Mutating a nanobody against an MmcQ/YjbR family protein

Our target was an MmcQ/YjbR family DNA-binding protein from a Chloroflexota bacterium: MPEFTHDPEMEPVLDNLMAGMPHVTKGKMFGYPGYKVNGKLAVGLFDVGLTAKVGAEKAQEVIGQPGVQAFEPMPGRVWKDWVHIVEDNLDDYAKHRALYEFAVQYVAENG

The starting nanobody, numbered straight along the chain, was: QVQLVESGGGLVQAGGSLRLSCAASGITEPIYIMGWYRQAPGKERELVAGIITGSGRTYYADSVKGRFTISRDNAKNTVYLQMNSLKPEDTAVYYCAALLDGSHVELYWGQGTQVTVSS

The predicted pose of the binder on its target:
């Protein structure tokens, strides 16, 4: 098992959330599953929870809402265009569907 | 332009060793992860080993654990793969790969270096 791996329960959650979204392709980067638009990651798994690229303006707007926090994969390095979505209950990831949809559109338009 | 240049491949007898190097250049953002994939004829490209540059955490595929060691030289943006106790099953093109830290998350790939292990 890779140490870069995610919670294995989260991959089906991600797949269900992204089912039916247009123009996405599933892929992996160093073992992390994610959904890409035009070859660029929009929504993916990381160590815990989901990440979504929504752009800096949208990220600033939503960070601090329940379950939505800044994404800092390396200490001291916040990825300003991304949000990190973490929920204790797997069913609660569906509450953020609007953010996943926003991310797909954002990456389609902005890369 | 981000470029990854592999070196160190070649032909070696089973039981032998090779050391691969991958130098990254044209870097405008820090590298988050570097590592090695391999692709044997007729097979899909598979992750072999990786290293997170900030923490130094490493990954190894089960098939190479104990035989391969990944390391890096942060000052040169260079990653190494020491391959010991090579087996014919390790025969493949080895690709360096990198993920850069920042807004655009996508894999960057080298051109590949052939490793052939004869029995």
């Amino acid at each position: 098992m890779p140490e870069f791996t995610h919670d294995p329960e989260m991959e089906p959650v991600l797949d269900n959330l992204m089912a039916g979204m247009p123009h996405v392709t599933k892929g992996k980067m160093f073992g992390y599953p994610g959904y890409k638009v035009n070859g660029k990651l929009a929504v993916g798994l990381f160590d815990v929870g989901l990440t979504a690229k929504v752009g800096a303006e949208k990220a600033q707007e939503v960070i601090g809402q329940p379950g939505v926090q800044a994404f800092e994969p390396m200490p001291g390095r916040v990825w300003k265009d991304w949000v990190h979505i973490v929920e204790d209950n797997l069913d609660d990831y569906a509450k953020h569907r609007a953010l996943y949809e926003f991310a797909v559109q954002y990456v389609a338009e902005n890369g | 332009q981000v470029q990854l240049v592999e070196s160190g491949g070649g032909l070696v007898q089973a039981g032998g060793s090779l050391r691969l190097s991958c130098a990254a250049s044209g870097i405008t953002e820090p590298i988050y992860i570097m590592g090695w994939y391999r692709q044997a004829p007729g097979k899909e490209r598979e992750l072999v080993a990786g290293i997170i540059t900030g923490s130094g955490r490493t990954y190894y595929a089960d098939s190479v654990k104990g035989r391969f060691t990944i390391s890096r030289d942060n000052a040169k943006n260079t990653v190494y793969l020491q391959m010991n106790s090579l087996k014919p099953e390790d025969t493949a093109v080895y690709y360096c790969a990198a993920l850069l830290d920042g807004s655009h998350v996508e894999l960057y790939w080298g051109q590949g270096t052939q490793v052939t292990v004869s029995s």

Every structure here was computed, and every effect reflects a prediction about the interface rather than a measurement.

The first variant carried M34F, Y59M and V105A. Between it and the starting design, the better predicted binder was the variant. In CDR3, V105 had rested against the target's M29, W79 and W82, whereas the smaller alanine settled against L41 and W82. In CDR2, M59 kept the tyrosine's contact with target F4 but let go of P2, and binder R57 also reached F4. Position 34, in CDR1, only grazed target F30 either way. No single mutation could take the credit, and all three entered the template, the best design so far.

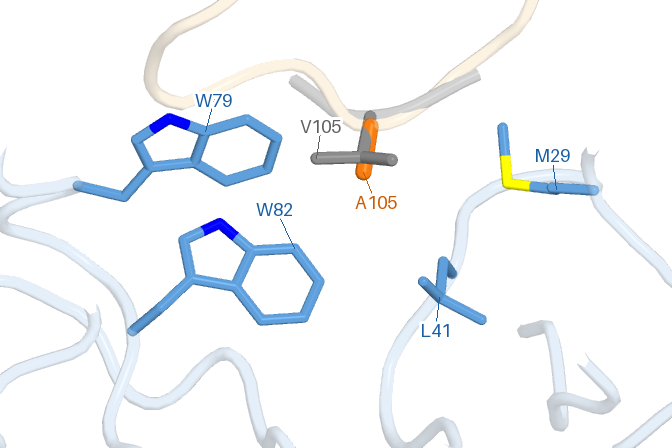
V105A among target M29, L41, W79 and W82, with the old side chain gray, the new one orange and the target's residues blue. Here and below, any dashes link polar atoms that lie close in one sampled model; the description keeps to bonds found in a majority of the models.

When F34N, I52R and H104N were introduced, the modelled complex was tighter. I52, in CDR2, had simply leaned on target F4. Arginine kept that contact and added a hydrogen bond to target Y32 and a salt bridge to D47, plausibly because it combines a long aliphatic stem with a charged tip. Binder N34 and N104 only skimmed the target. This variant became the template.

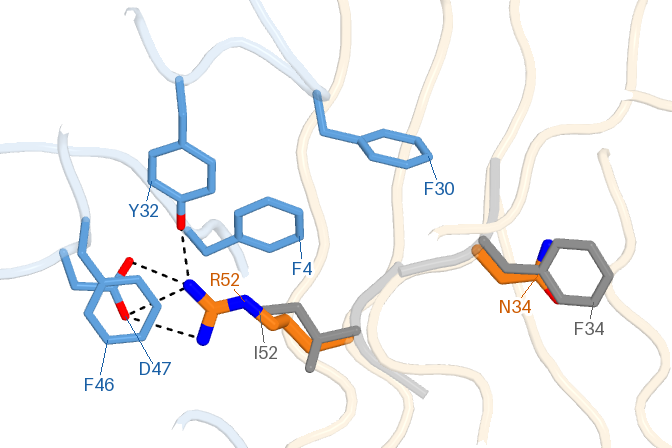
I52R and F34N, with target F4, F30, Y32 and D47.

With Y32R, L99R and A105T in place, predicted binding fell sharply. In the template, binder Y32 lay against target P73, M74 and W79, binder L99 against M29, and binder A105 against L41 and W82. The variant could not be placed reliably, so its contacts were unknown. Bringing two charges and a hydroxyl to such nonpolar surfaces was a likely problem. The template stayed as it was.

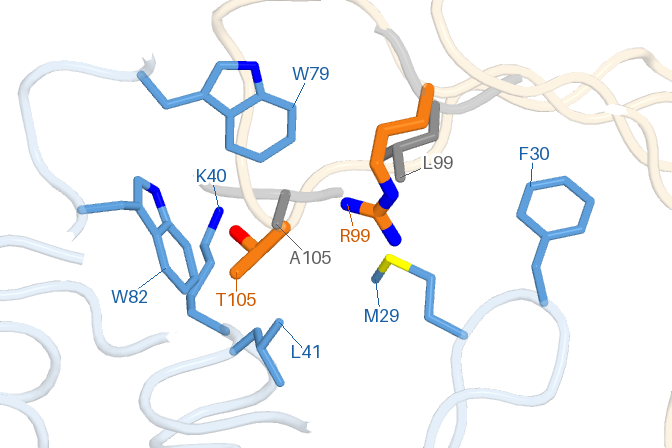
A105T and L99R laid onto the earlier design's pose, with target M29, F30, L41, W79 and W82.

Next came G35L, and expected binding went down steeply. This CDR1 glycine had only brushed target F30, yet with leucine no dependable arrangement of the complex emerged. Glycine has no side chain, so there may have been no room for one, either beside F30 or within the nanobody itself. G35 was kept.

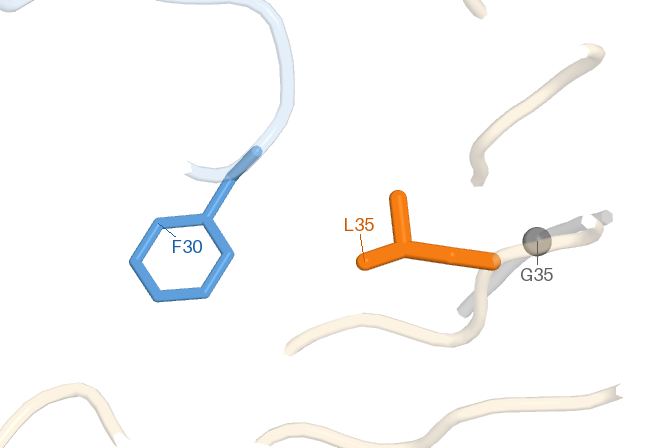
G35L beside target F30.

Modelling suggested that, upon Y32I, R52S and E106P, the binder lost affinity. I32 still met target M74 and W79 but no longer reached P73. S52 stayed against target F4 and hydrogen-bonded to the backbone of P2, but gave up the arginine's links to target Y32 and D47. P106 lost the glutamate's salt bridge to target K40. New packing by binder I33 and A97 apparently did not compensate, and the variant was dropped.

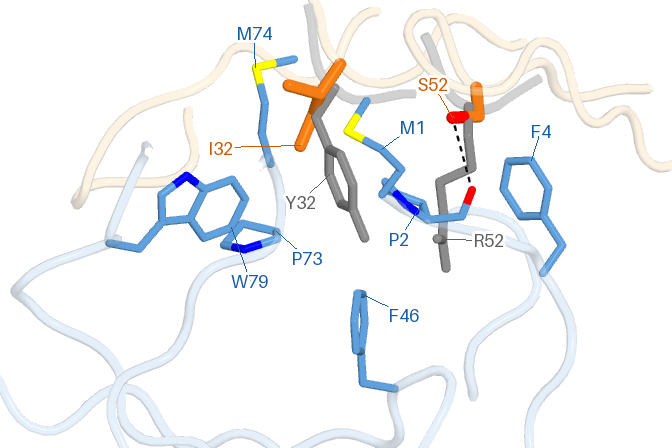
Y32I and R52S, with target P2, F4, P73, M74 and W79.

E29V, when placed in the template, shifted predicted binding favorably. The glutamate in CDR1 had formed a salt bridge with target R77, while valine made no lasting contact with the target. The contacts did not explain the gain, a reminder that a salt bridge in a model need not be an asset. V29 was carried forward.

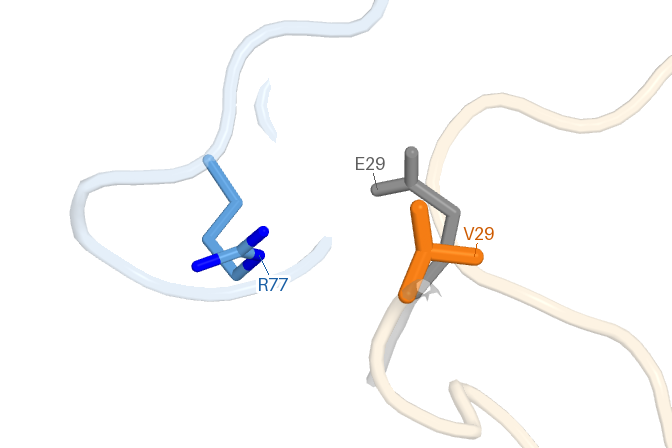
E29V and target R77.

Between the template and a variant with P30W, R52Y and N104K, the better predicted binder was the template, by a wide margin. W30 lay against target R77, as the proline had. Y52 kept the hydrogen bond to target Y32 but lost the salt bridge to D47 and the packing against F4 and F46. K104 gave up a hydrogen bond that asparagine made in this template to target K53, whose positive charge may have repelled the new lysine. The blame could not be divided, and none of the three was kept.

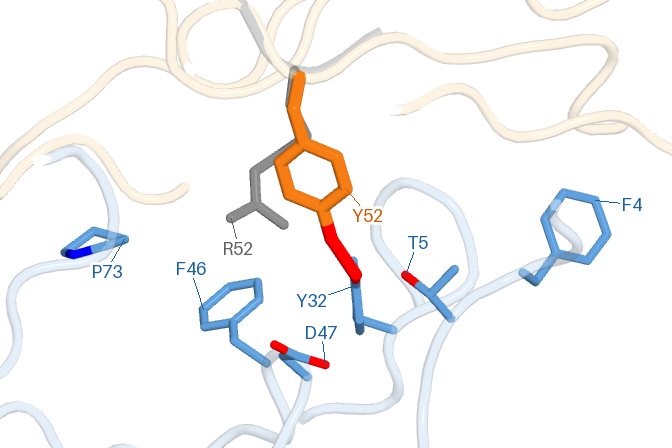
R52Y among target F4, Y32, F46 and D47.

When M59Y, A105V and L107E were introduced, the computed complex was much weaker. The first two restored starting residues: Y59 still touched target F4, and V105 traded target L41 for M29 and W79. L107 had covered target M29 and F30, but glutamate held only M29, and its charge probably suited that greasy patch poorly. Nearby, binder L99 and E106 lost packing as well. The template stood.

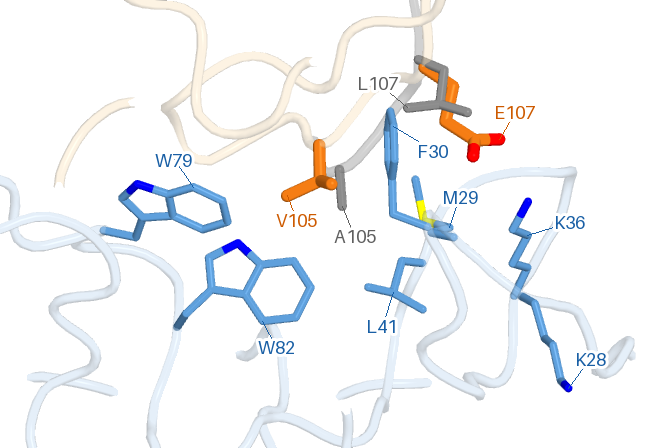
A105V and L107E, with target M29, F30, L41, W79 and W82.

With R52Y alone in place, predicted binding fell a long way. Tyrosine packed against target F4 and Y32 and hydrogen-bonded to the latter, but a neutral ring could not replace the salt bridge to D47. Contact with target F46 also went, as did the backbone hydrogen bond between binder T58 and target F4. This suggested that the arginine's charge and flexible reach mattered, and R52 remained.

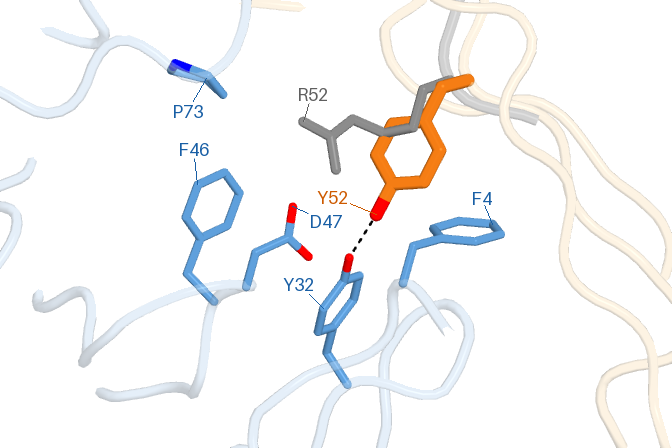
R52Y with target F4, Y32, F46, D47 and P73.

As for N34R, G54A and T58I together, expected binding went down. R34 stayed at the fringe of target F30, and A54, like the glycine, found no stable partner. I58 extended the threonine's backbone hydrogen bonding from target F4 to P2 and E3 as well. That looked like a gain, so the contacts left the decline unexplained. The variant was set aside.

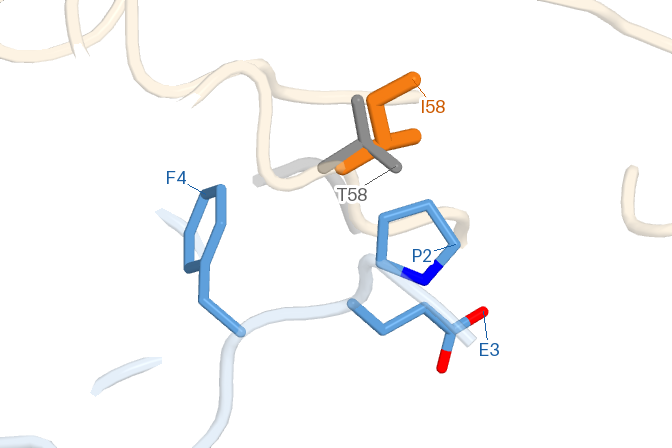
T58I alongside target P2, E3 and F4.

Modelling indicated that, upon L100V, G102L and E106R, the binder lost a great deal of affinity. V100 and L102 made only glancing contacts around target W79. The clearest change was at binder position 106, where glutamate had paired with target K40 and arginine merely brushed M29. Reversing the charge opposite a lysine was a plausible cause, though replacing a loop glycine may also have strained CDR3. The template was unchanged.

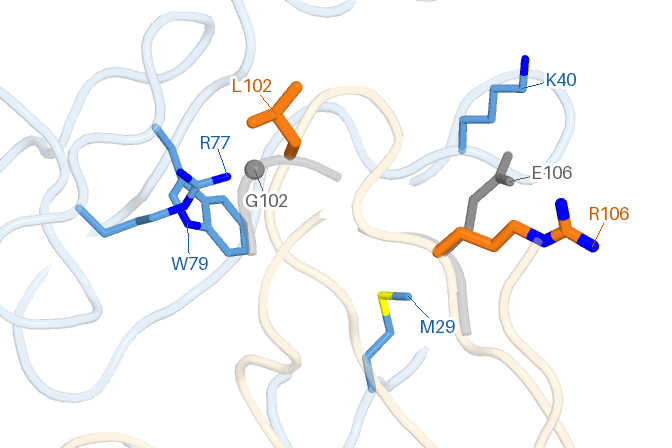
E106R and G102L, with target M29, K40, R77 and W79.

N34R, placed in the template by itself, shifted predicted binding unfavorably. Both side chains scarcely reached target F30, and binder D101 even gained packing against target W79, so the interface offered no clear reason. Perhaps a long, charged residue fitted poorly in this part of the nanobody. The mutation was discarded, and it may have accounted for the earlier decline alongside G54A and T58I.

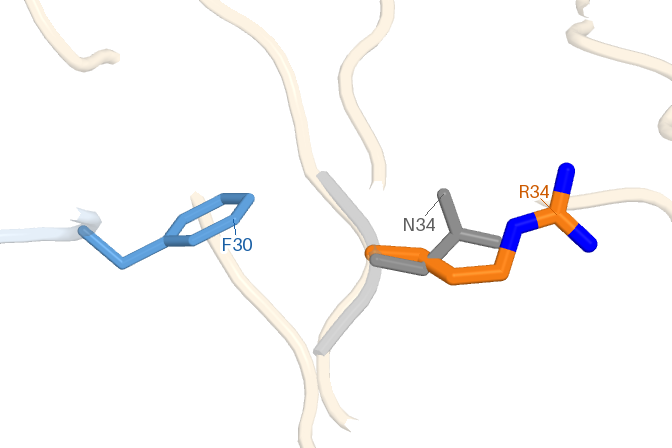
N34R near target F30.

Of the template and the A105L variant, the better binder in the prediction was by far the template. Alanine sat against target L41 and W82, while leucine touched those and also M29, F46 and W79. Why would more hydrophobic contact fare worse? The likely answer was limited space, with the larger side chain keeping CDR3 from seating well. A105 stayed.

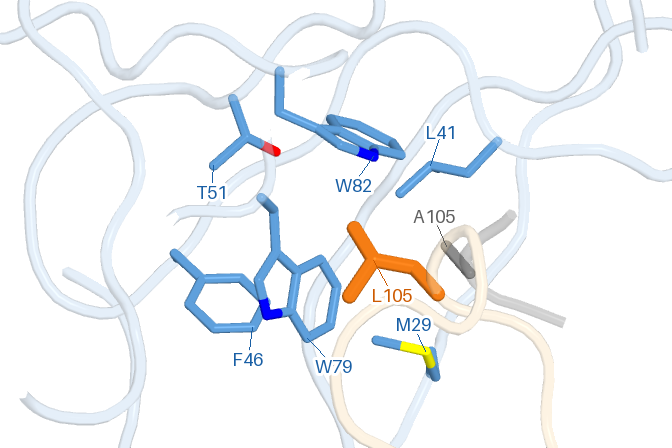
A105L among target M29, L41, F46, W79 and W82.

When N34M, R52I and T58A were introduced, the modelled complex was weaker. I52 retained target F4 but lost F46 and the polar links to target Y32 and D47. A58 no longer made the threonine's backbone hydrogen bond with target F4, and binder M34 remained peripheral. The result again fitted a preference for arginine at 52, without isolating it, and the template was retained.

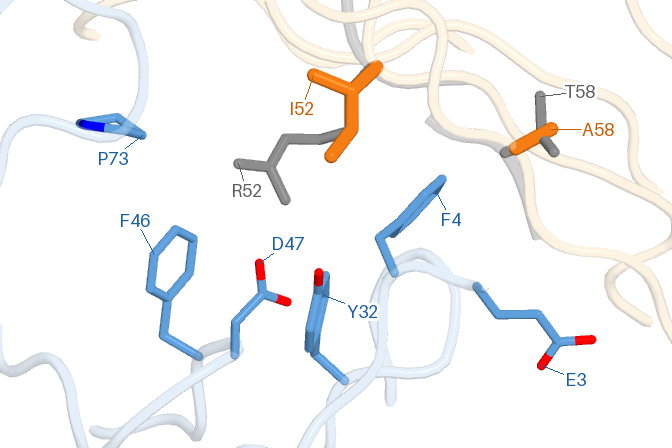
R52I and T58A, with target E3, F4, Y32, F46 and D47.

With Y32F in place, predicted binding rose. The binder's ring kept its contacts with target P73, M74 and W79 and now also met F46. Elsewhere, binder R57 gained a hydrogen bond to the backbone of target P2. Since only a hydroxyl had been removed, this hydrophobic patch seemed to prefer a wholly nonpolar ring. F32 joined the template.

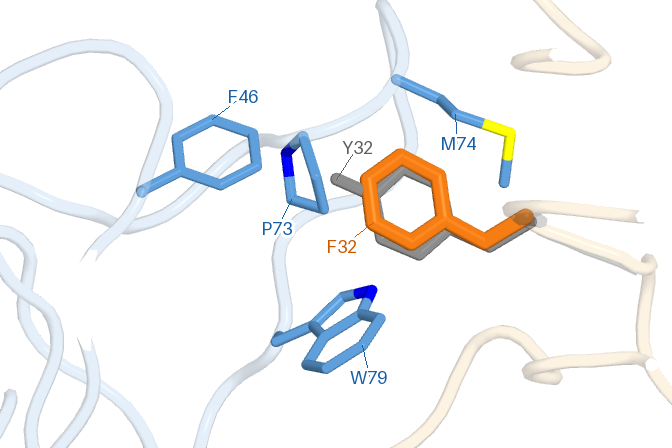
Y32F with target F46, P73, M74 and W79.

For N34F, G54I and T58P together, expected binding went up. G54 had hardly reached target M74, and isoleucine now packed against it. P58 preserved the backbone hydrogen bond with target F4 and added contact with M1, perhaps while stiffening CDR2. F34 still only grazed target F30. Elsewhere, binder L99 exchanged target F30 for W79, and binder R57 lost a salt bridge to target D47. The added nonpolar contact may have outweighed that loss, and all three mutations were carried forward.

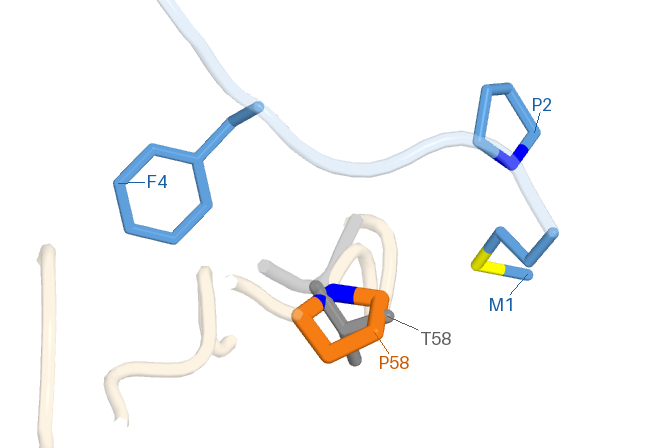
T58P beside target M1, P2 and F4.

Modelling suggested that, upon F32N, P58L and L99F, the binder lost much of its affinity. The small, polar N32 held target M74 but not F46 or P73. L58 lost the contact with target M1 and the backbone bond to F4, while binder R57 and Y60 lost hydrogen bonds to target P2 and E3. F99 met target M29 and W79, just as leucine had. The damage therefore seemed to lie at 32, 58 or both, and the variant was not kept.

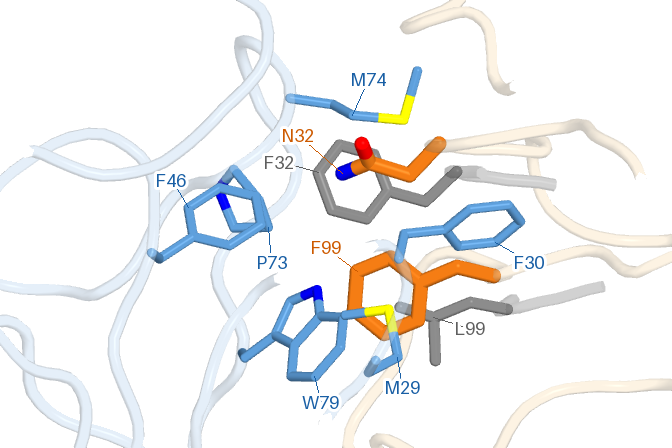
L99F and F32N, with target M29, F46, P73, M74 and W79.

The best design overall carried E29V, Y32F, M34F, I52R, G54I, T58P, Y59M, H104N and V105A. Its interface was modelled with confidence, and it was predicted to bind far better than the starting nanobody.

Its sequence was: QVQLVESGGGLVQAGGSLRLSCAASGITVPIFIFGWYRQAPGKERELVAGIRTISGRPMYADSVKGRFTISRDNAKNTVYLQMNSLKPEDTAVYYCAALLDGSNAELYWGQGTQVTVSS

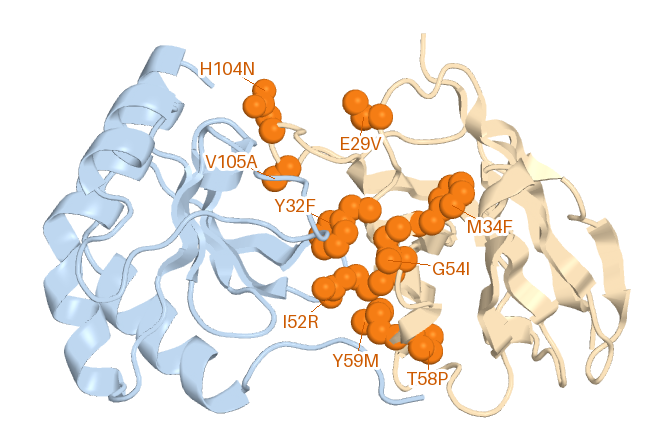
The whole final complex, with the target pale blue, the binder pale orange and the side chains that differ from the start as orange spheres.

So what did this target want from a binder? The predictions favored nonpolar side chains over its nonpolar surfaces, most clearly phenylalanine at binder position 32, against target F46, P73 and M74. Binder I33, Y37, L47, L99 and L107 together covered target M29 and F30. Size mattered too, with alanine favored at 105, against target L41 and W82, and glycine at 35.

Around that packing, the favored designs matched the target's charges, pairing binder R52 with target D47, binder D101 with R77 and binder E106 with K40, although only R52 was tested alone. A neutral N104 hydrogen-bonded to target K53. Binder residues 57 to 60 held the target's N-terminal stretch, largely through backbone hydrogen bonds. Proline at 58 and isoleucine at 54 were favored, but only as part of a combination.

The predictions argued against leucine's bulk at binder positions 35 and 105, arginine at 34, and giving up the arginine at 52. Less directly, they argued against small or charged residues at 32, charges at 99 and 107, and losing the acid at 106.